Client: The target is the outer membrane lipoprotein carrier protein LolA from Clostridiaceae.

Target sequence: MTRFKKMKSYSCNVEYTIKNPRCTTVQKATLKSEGQGNIELKFDDGRIFKYSNKDIVLSNENTKEKFTLSKEFDKFYKLSFMENIRELLLLNGENMKVIYNKEKSLGYLEIEYQLYDNNKELNKCKLFINTENSIPVEMIIFDDTGEERIKVDYSNFVVSKLVR

Starting minibinder: SSPEEERASLQVQKLVMQDLPDDLVEHVRKVAKKNLEIGRRLVALIKAIRINFGEPVAVLYPKMDLEKVFQRSKKIVEQ

Predicted structure:
């Protein structure tokens, strides 16, 4: 957990598996954080989300359209960011359920924590972290009935520190 | 009703056919009735929110804060 808590900047590939009443869809993106709240999601379909203090700039490489929205409109993608996960783990404190799992020679930390937005569709998270390097592997978000709604698979995770 | 009101109603009807909450649709209609250009920008903003955040997970977003949508659309229109 120490490296996870000290992580100031990073990049990774993310795959979002999203279940809605009609279908399951998969979205692939590159996630980059430069620290200080500057986060970028660049999707394979050309969408680019740039997060800053209170705003998200939405753009698309193919259409040149650009929109600025409050971060409040993102109920979902932000949950996958290390900055948000760290905040939620701090808020949950003693209420987190932590399980150590060992499969073959690899150890995983399974962390289950509550989401606080009173959103029936996004009620609870389960996060899997490789215990040897403290790198997230997968996050699963459940609705209030316990059904999986979103799965986030992390790969090619690179940690860097910003020298200020 | 005026031609401006009819155009705003048609734009709202088009948006409604895309499965938006009724109170959001009504807010858009009221805004467009007062100022058609701001109404059109509000429609464009809501469509961008839907395409980027709502449509992939069509049931993930409960009620939207209609006043926040309105205030954000004013900022975008003024750029």
């Amino acid at each position: 957990m120490t490296r996870f808590k000290k992580m100031k900047s990073y990049s990774c590939n993310v795959e979002y598996t999203i279940k809605n009443p009609r279908c399951t869809t998969v979205q692939k993106a590159t996630l980059k954080s430069e620290g200080q709240g500057n986060i970028e999601l660049k999707f394979d379909d050309g969408r680019i989300f740039k997060y800053s203090n209170k705003d998200i700039v939405l753009s698309n490489e193919n259409t040149k359209e650009k929109f600025t929205l409050s971060k409040e409109f993102d109920k979902f993608y932000k949950l996958s960011f290390m900055e948000n996960i760290r905040e939620l783990l701090l808020l949950n404190g003693e209420n987190m359920k932590v399980i150590y799992n060992k499969e073959k020679s690899l150890g995983y930390l399974e962390i289950e924590y509550q989401l606080y937005d009173n959103n029936k569709e996004l009620n609870k998270c389960k996060l899997f972290i490789n215990t040897e390097n403290s790198i997230p592997v997968e996050m699963i978000i459940f609705d209030d009935t316990g059904e999986e709604r979103i799965k986030v698979d992390y790969s090619n995770f690179v940690v860097s520190k910003l020298v200020r | 009703s005026s031609p401006e009101e009819e155009r705003a109603s048609l734009q709202v009807q088009k948006l409604v056919m895309q499965d938006l909450p009724d109170d959001l649709v009504e807010h858009v209609r009221k805004v467009a009735k007062k100022n058609l250009e701001i109404g059109r920008r509000l429609v464009a903003l809501i469509k961008a929110i839907r395409i980027n955040f709502g449509e992939p997970v069509a049931v993930l977003y409960p009620k939207m804060d209609l006043e926040k949508v309105f205030q954000r659309s004013k900022k975008i229109v003024e750029q």

Consultant: All structures and outcomes here are computed predictions, plausible but never measured.

Client: The first trial makes the binder substitutions F53->P/L60->V/Y61->K. What happens?

Consultant: It ranks worse than the start, which remains the current lead. Binder F53 sits in helix 3, nestled among target F49, L58, L69, F73, D74 and Y77, while binder L60 and Y61 meet target E121 and K75. The variant cannot be placed reliably. Proline probably underfills the pocket and strains the helix, though its effect is not isolated.

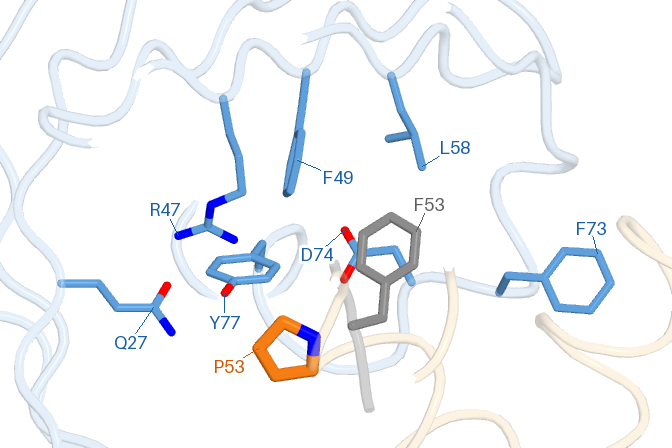
F53->P laid onto the earlier pose near target F49, F73 and Y77, with the old side chain gray, the new one orange and target residues blue. In every panel, a dashed line is a polar contact in that particular model; the text goes by what most predictions agree on, which may be fewer bonds.

Client: What about D19->Y/N52->Q/K68->N?

Consultant: Predicted affinity decreases, and the pose is uncertain. Binder D19 has no stable contact to lose, but K68->N removes the charge that pairs with target E72. Glutamine may also fit less neatly than N52 against target F49 and L58.

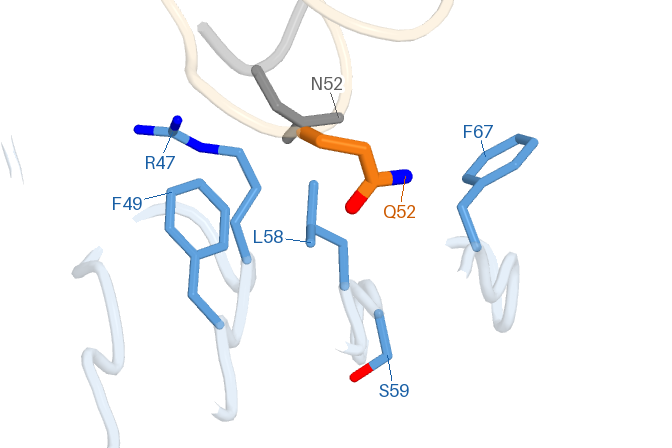
N52->Q beside target R47, F49 and L58.

Client: And S1->P/P3->E/F53->R?

Consultant: This scores below the start, with no dependable pose. Binder S1 and P3 make no lasting contact, so suspicion falls on arginine, which brings a charge to the largely hydrophobic pocket.

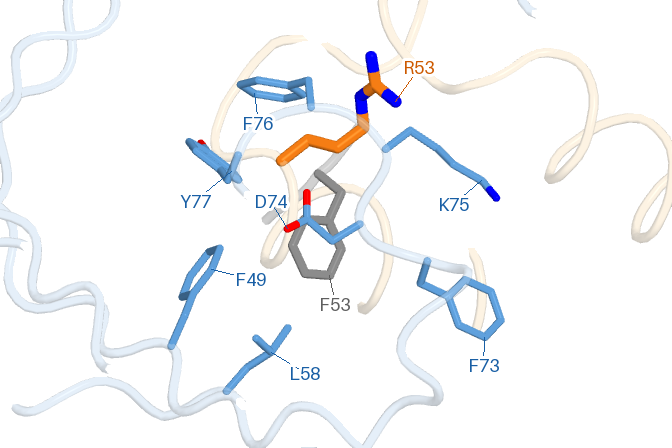
F53->R among target F49, L58, F73 and Y77.

Client: How does D19->G/N52->I/F53->T fare?

Consultant: It is expected to be a weaker binder. Its placement is unresolved, but threonine is probably too small to replace the phenyl ring, and adjacent beta-branched residues may destabilize helix 3.

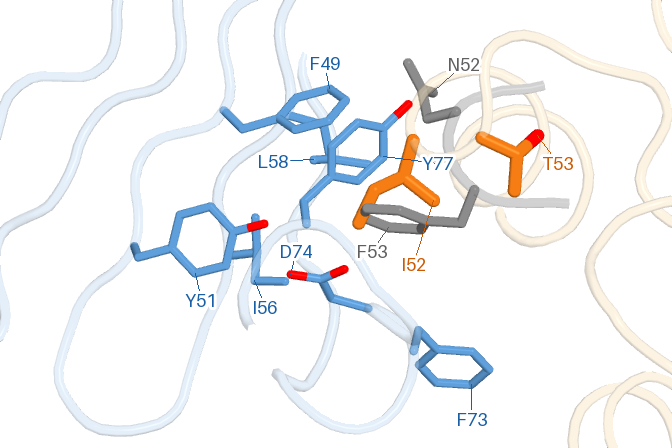
N52->I/F53->T with target F49, L58 and F73.

Client: What does L20->K/K34->E/I51->E do?

Consultant: Computed binding goes up sharply, making this the current lead. None of these positions holds a steady target contact, before or after. The pose shifts, however: binder Q13 in helix 1 now lies against target L69 and hydrogen-bonds to the backbone of target T68 and S70, while binder L45 leaves L69. Trading hydrophobic side chains for charged ones may favor this arrangement indirectly, but no single substitution can take the credit.

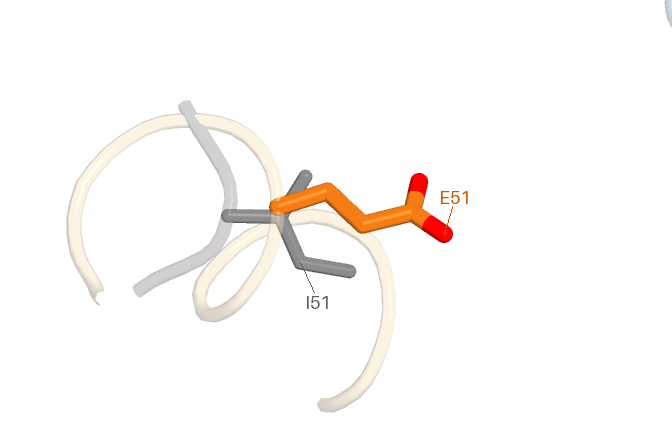
I51->E, with no target residue near enough to draw.

Client: Building on that, what about L45->Q/F53->L/V57->A?

Consultant: It ranks far worse. Binder Q45 still meets target F67, but L53 reaches only target F73, leaving the rest of the pocket. Binder A57 keeps target F76 and loses I18, and binder N52 loses its hydrogen bond to target R47. The smaller side chains appear to leave this hydrophobic surface poorly covered.

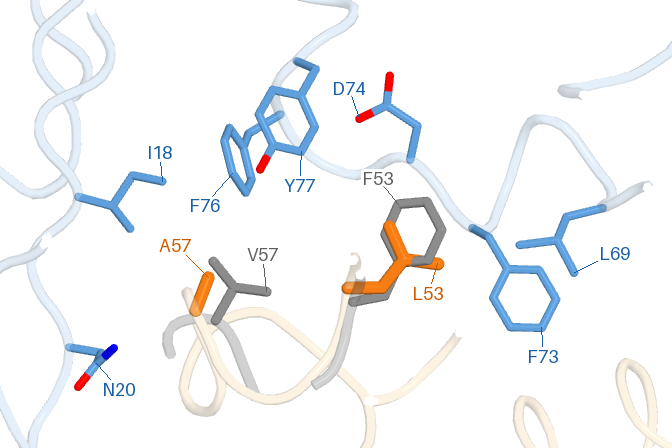
F53->L/V57->A near target I18, F73, F76 and Y77.

Client: And I49->R/E55->N/P56->I?

Consultant: Predicted affinity decreases greatly. In a shifted pose, binder I56 reaches target I18, F76 and Y77, and binder N55 hydrogen-bonds to target N20 and T25. However, E55's salt bridge to target R22 disappears, and binder Q13 lets go of target T68 and L69. Binder R49 stays against target L69 and F73, where burying a charge is probably costly.

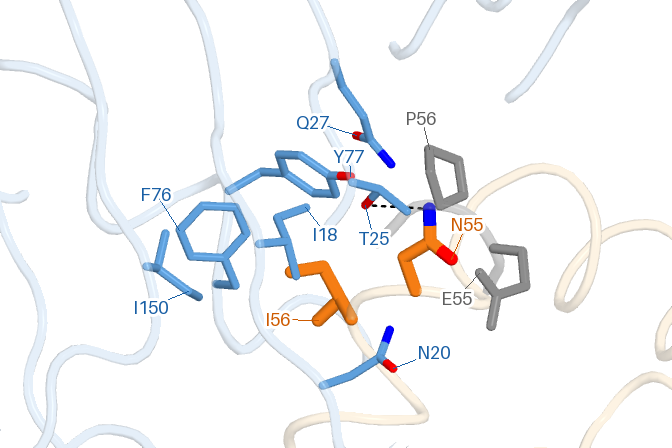
P56->I/E55->N near target I18, N20, T25 and F76, with the old binder laid onto the new pose.

Client: What comes of M17->L/R41->Y/V59->I?

Consultant: It scores far below the current lead. Beforehand, binder M17 rests on target E72 and F73, binder R41 grazes target K66 and F67, and binder V59 meets target N20. The variant has no trustworthy pose, so contacts cannot identify the cause.

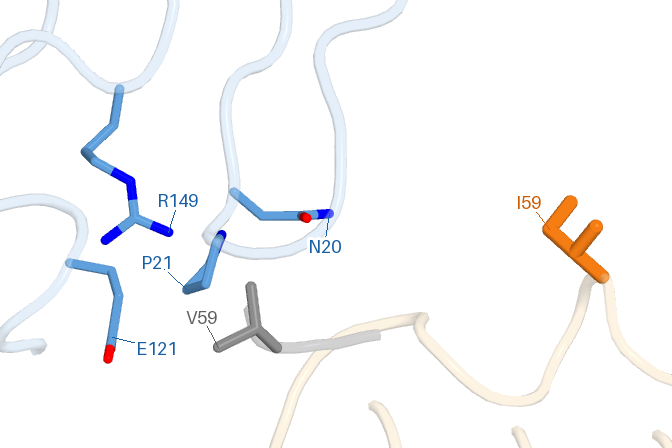
V59->I laid onto the earlier pose beside target N20, P21, E121 and R149.

Client: How about A44->V/L45->V/L60->W?

Consultant: It ranks about the same and is not carried forward. Both valines maintain contact with target F67, which binder R41 now joins. Binder position 60 trades target F76 for K75 and L122, while binder V57 loses target I18. Gains and losses may simply cancel.

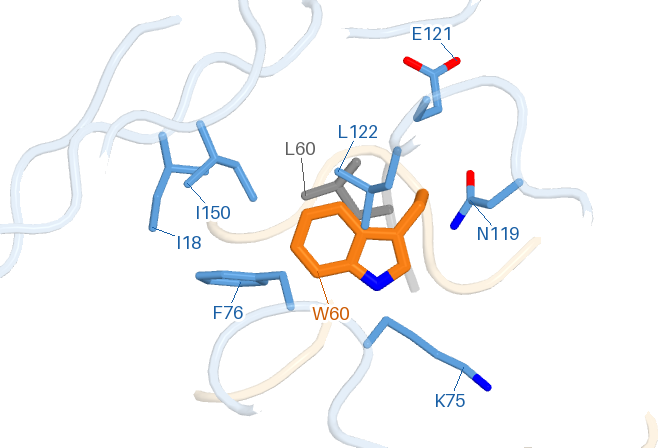
L60->W among target K75, F76 and L122.

Client: And N52->L/P56->L/Y61->W?

Consultant: Computed binding goes down. Binder L52 loses target F49 and bonds to target R47 through its backbone instead of its side chain. Binder L56 reaches target I18, F76 and Y77, and W61 keeps the tyrosine's partners. The added hydrophobic contact may not repay the losses, which include binder E55's salt bridge to target R22 and binder Q13's bond to target T68.

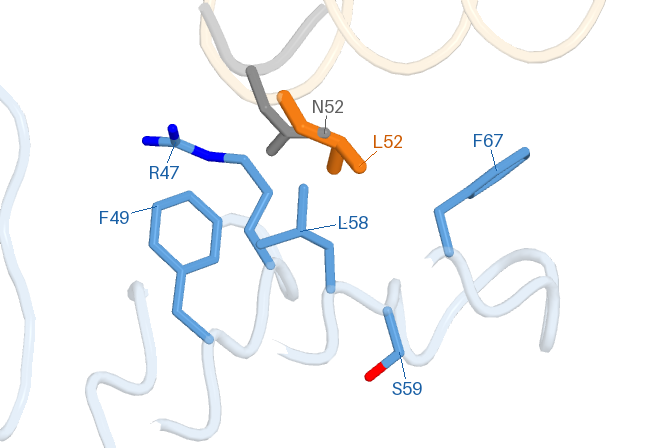
N52->L beside target R47, F49 and L58.

Client: What happens with Q13->R/M17->G/A48->L?

Consultant: This is expected to be a much weaker binder, and no reliable pose emerges. Arginine may disrupt binder Q13's bonds to the target backbone. Glycine removes the side chain lying on target E72 and F73 and could loosen helix 1, while leucine may crowd target F67. Any of these could contribute.

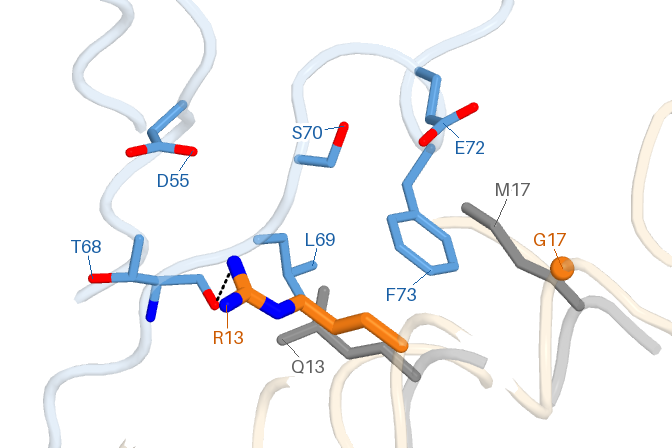
Q13->R/M17->G facing target T68, S70, E72 and F73.

Client: What about N52->T/V59->L/Y61->Q?

Consultant: The design ranks worse. Binder T52 retains target F49 and L58 but lacks the hydrogen bond to R47, and neighboring binder F53 slips off both F49 and L58. Binder L59 adds target P21, while binder Q61 loses target F73. A less well seated F53 is one plausible explanation.

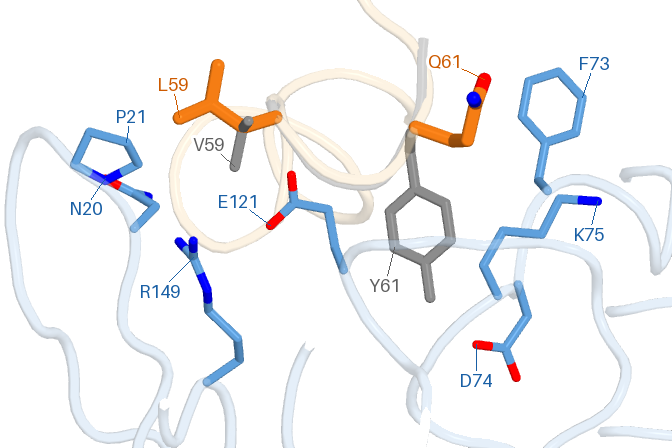
V59->L/Y61->Q near target N20, P21, F73 and K75.

Client: And L45->I/N52->L/P62->T?

Consultant: Predicted affinity decreases steeply. Binder I45 keeps target F67. Binder L52 gives up target R47 and extends toward target I56, F73 and D74, while binder F53 loses D74, suggesting that leucine competes for the ring's pocket. In the binder's loop, T62 drops the proline's contact with target F73.

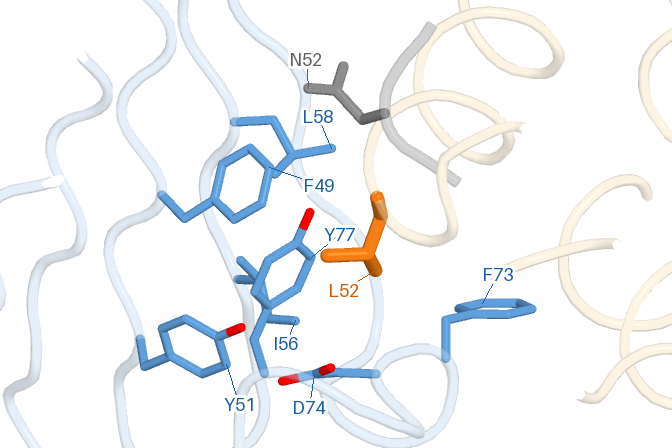
N52->L among target F49, I56, F73 and D74.

Client: How does R41->I/L45->A/I49->K do?

Consultant: It scores below the current lead. The pose shifts, and binder positions 41, 44 and 45 all disengage from target F67. Binder K49 holds a charge against target L69 and F73, and binder E51 approaches the like-charged target E65. Both lost packing and unfavorable charge placement may matter.

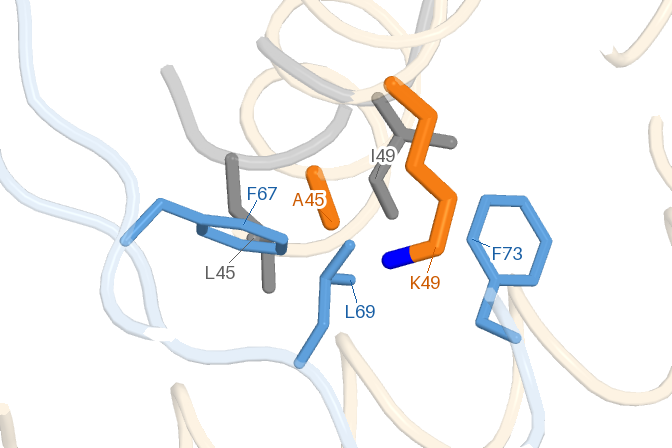
I49->K/L45->A with target F67, L69 and F73.

Client: What about Q13->K/E51->N/Y61->N?

Consultant: Computed binding goes down a long way. Binder K13 still bonds to the backbone of target T68 but no longer to S70, perhaps because lysine only donates hydrogen bonds, whereas glutamine also accepts them. Binder N61 gains a bond to the backbone of target K75 but loses F73, and binder N51 only brushes target R47.

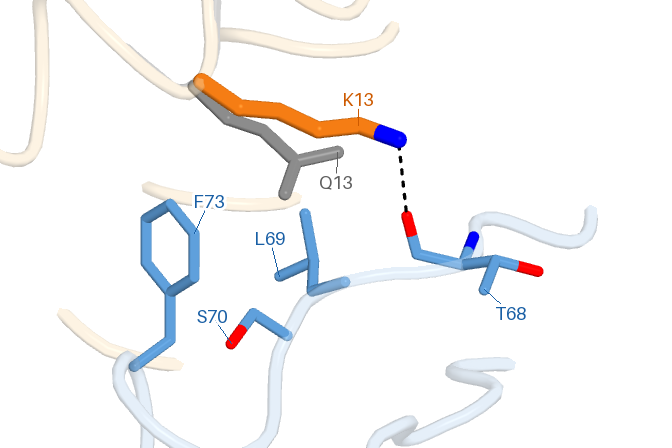
Q13->K beside target T68, L69, S70 and F73.

Client: And N35->D/E37->T/F70->Y?

Consultant: It ranks far better and becomes the current lead. These binder positions lie in a loop, helix 3 and helix 4 respectively, without stable target contact in either design. Elsewhere, binder N52 settles against target R47, exchanging its side-chain hydrogen bond for a backbone one, and binder E55 bonds to target N20. Binder Q13 loses target T68, and binder M17 loses target E72. These exchanges do not explain so large a gain; an effect on the binder's own fold is possible.

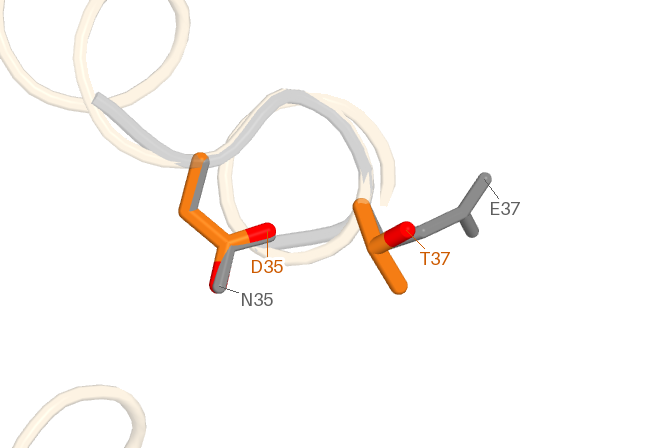
N35->D/E37->T with the old binder laid onto the new pose and no target residue close enough to show.

Client: From there, what does E51->M/P56->V/V59->L do?

Consultant: Predicted affinity is essentially unchanged, so the current lead stays. Binder M51 skims target R47 as glutamate does, and binder V56 matches proline's contacts with target F76 and Y77. Binder L59 swaps target F76 for N20, E121, R149 and I150, while binder L60 loses its backbone bond to target N119. The wider contact brings no evident benefit.

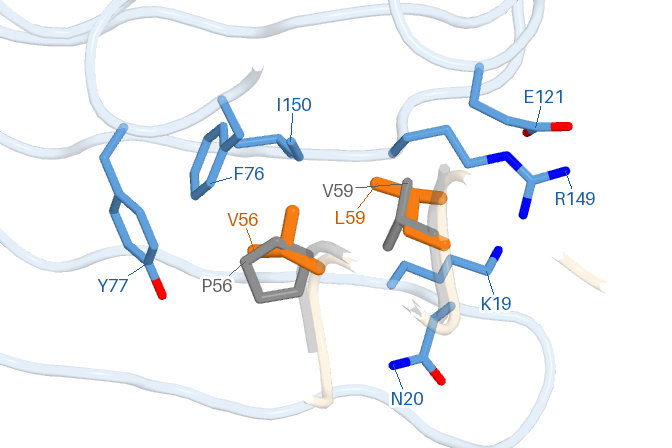
V59->L/P56->V near target N20, F76, Y77 and I150.

Client: Which design is best overall?

Consultant: The one combining L20->K/K34->E/I51->E with N35->D/E37->T/F70->Y. It ranks far better than the start, and its interface is predicted with confidence.

Final sequence: SSPEEERASLQVQKLVMQDKPDDLVEHVRKVAKEDLTIGRRLVALIKAIRENFGEPVAVLYPKMDLEKVYQRSKKIVEQ

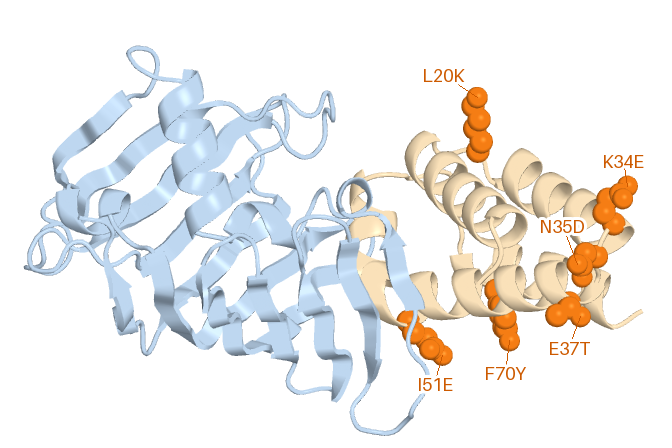
The whole final complex, with the target pale blue, the binder pale orange and side chains that differ from the start as orange spheres.

Client: So what does this target want from a binder?

Consultant: The predictions favor an aromatic anchor at binder position 53, filling the pocket formed by target F49, L58, L69, F73, D74 and Y77. Along the same helix, they favor compact residues at 44 and 48 against target F67, hydrophobic I49 against target L69 and F73, and asparagine at 52 beside target R47. From helix 1, binder Q13 offers an amide to the backbone of target S70, while binder V16 and M17 cover target F73. Binder E55 adds a hydrogen bond to target N20. Binder positions 56, 59 and 60, facing target F76, Y77 and L122, tolerate some hydrophobic alternatives.

The predictions disfavor designs that shrink or charge position 53, put a positive charge at 13 or 49, or replace N52, although each such substitution comes alongside others. Both large gains arise from positions without steady target contact, so the predictions favor keeping this interface core and varying the scaffold around it.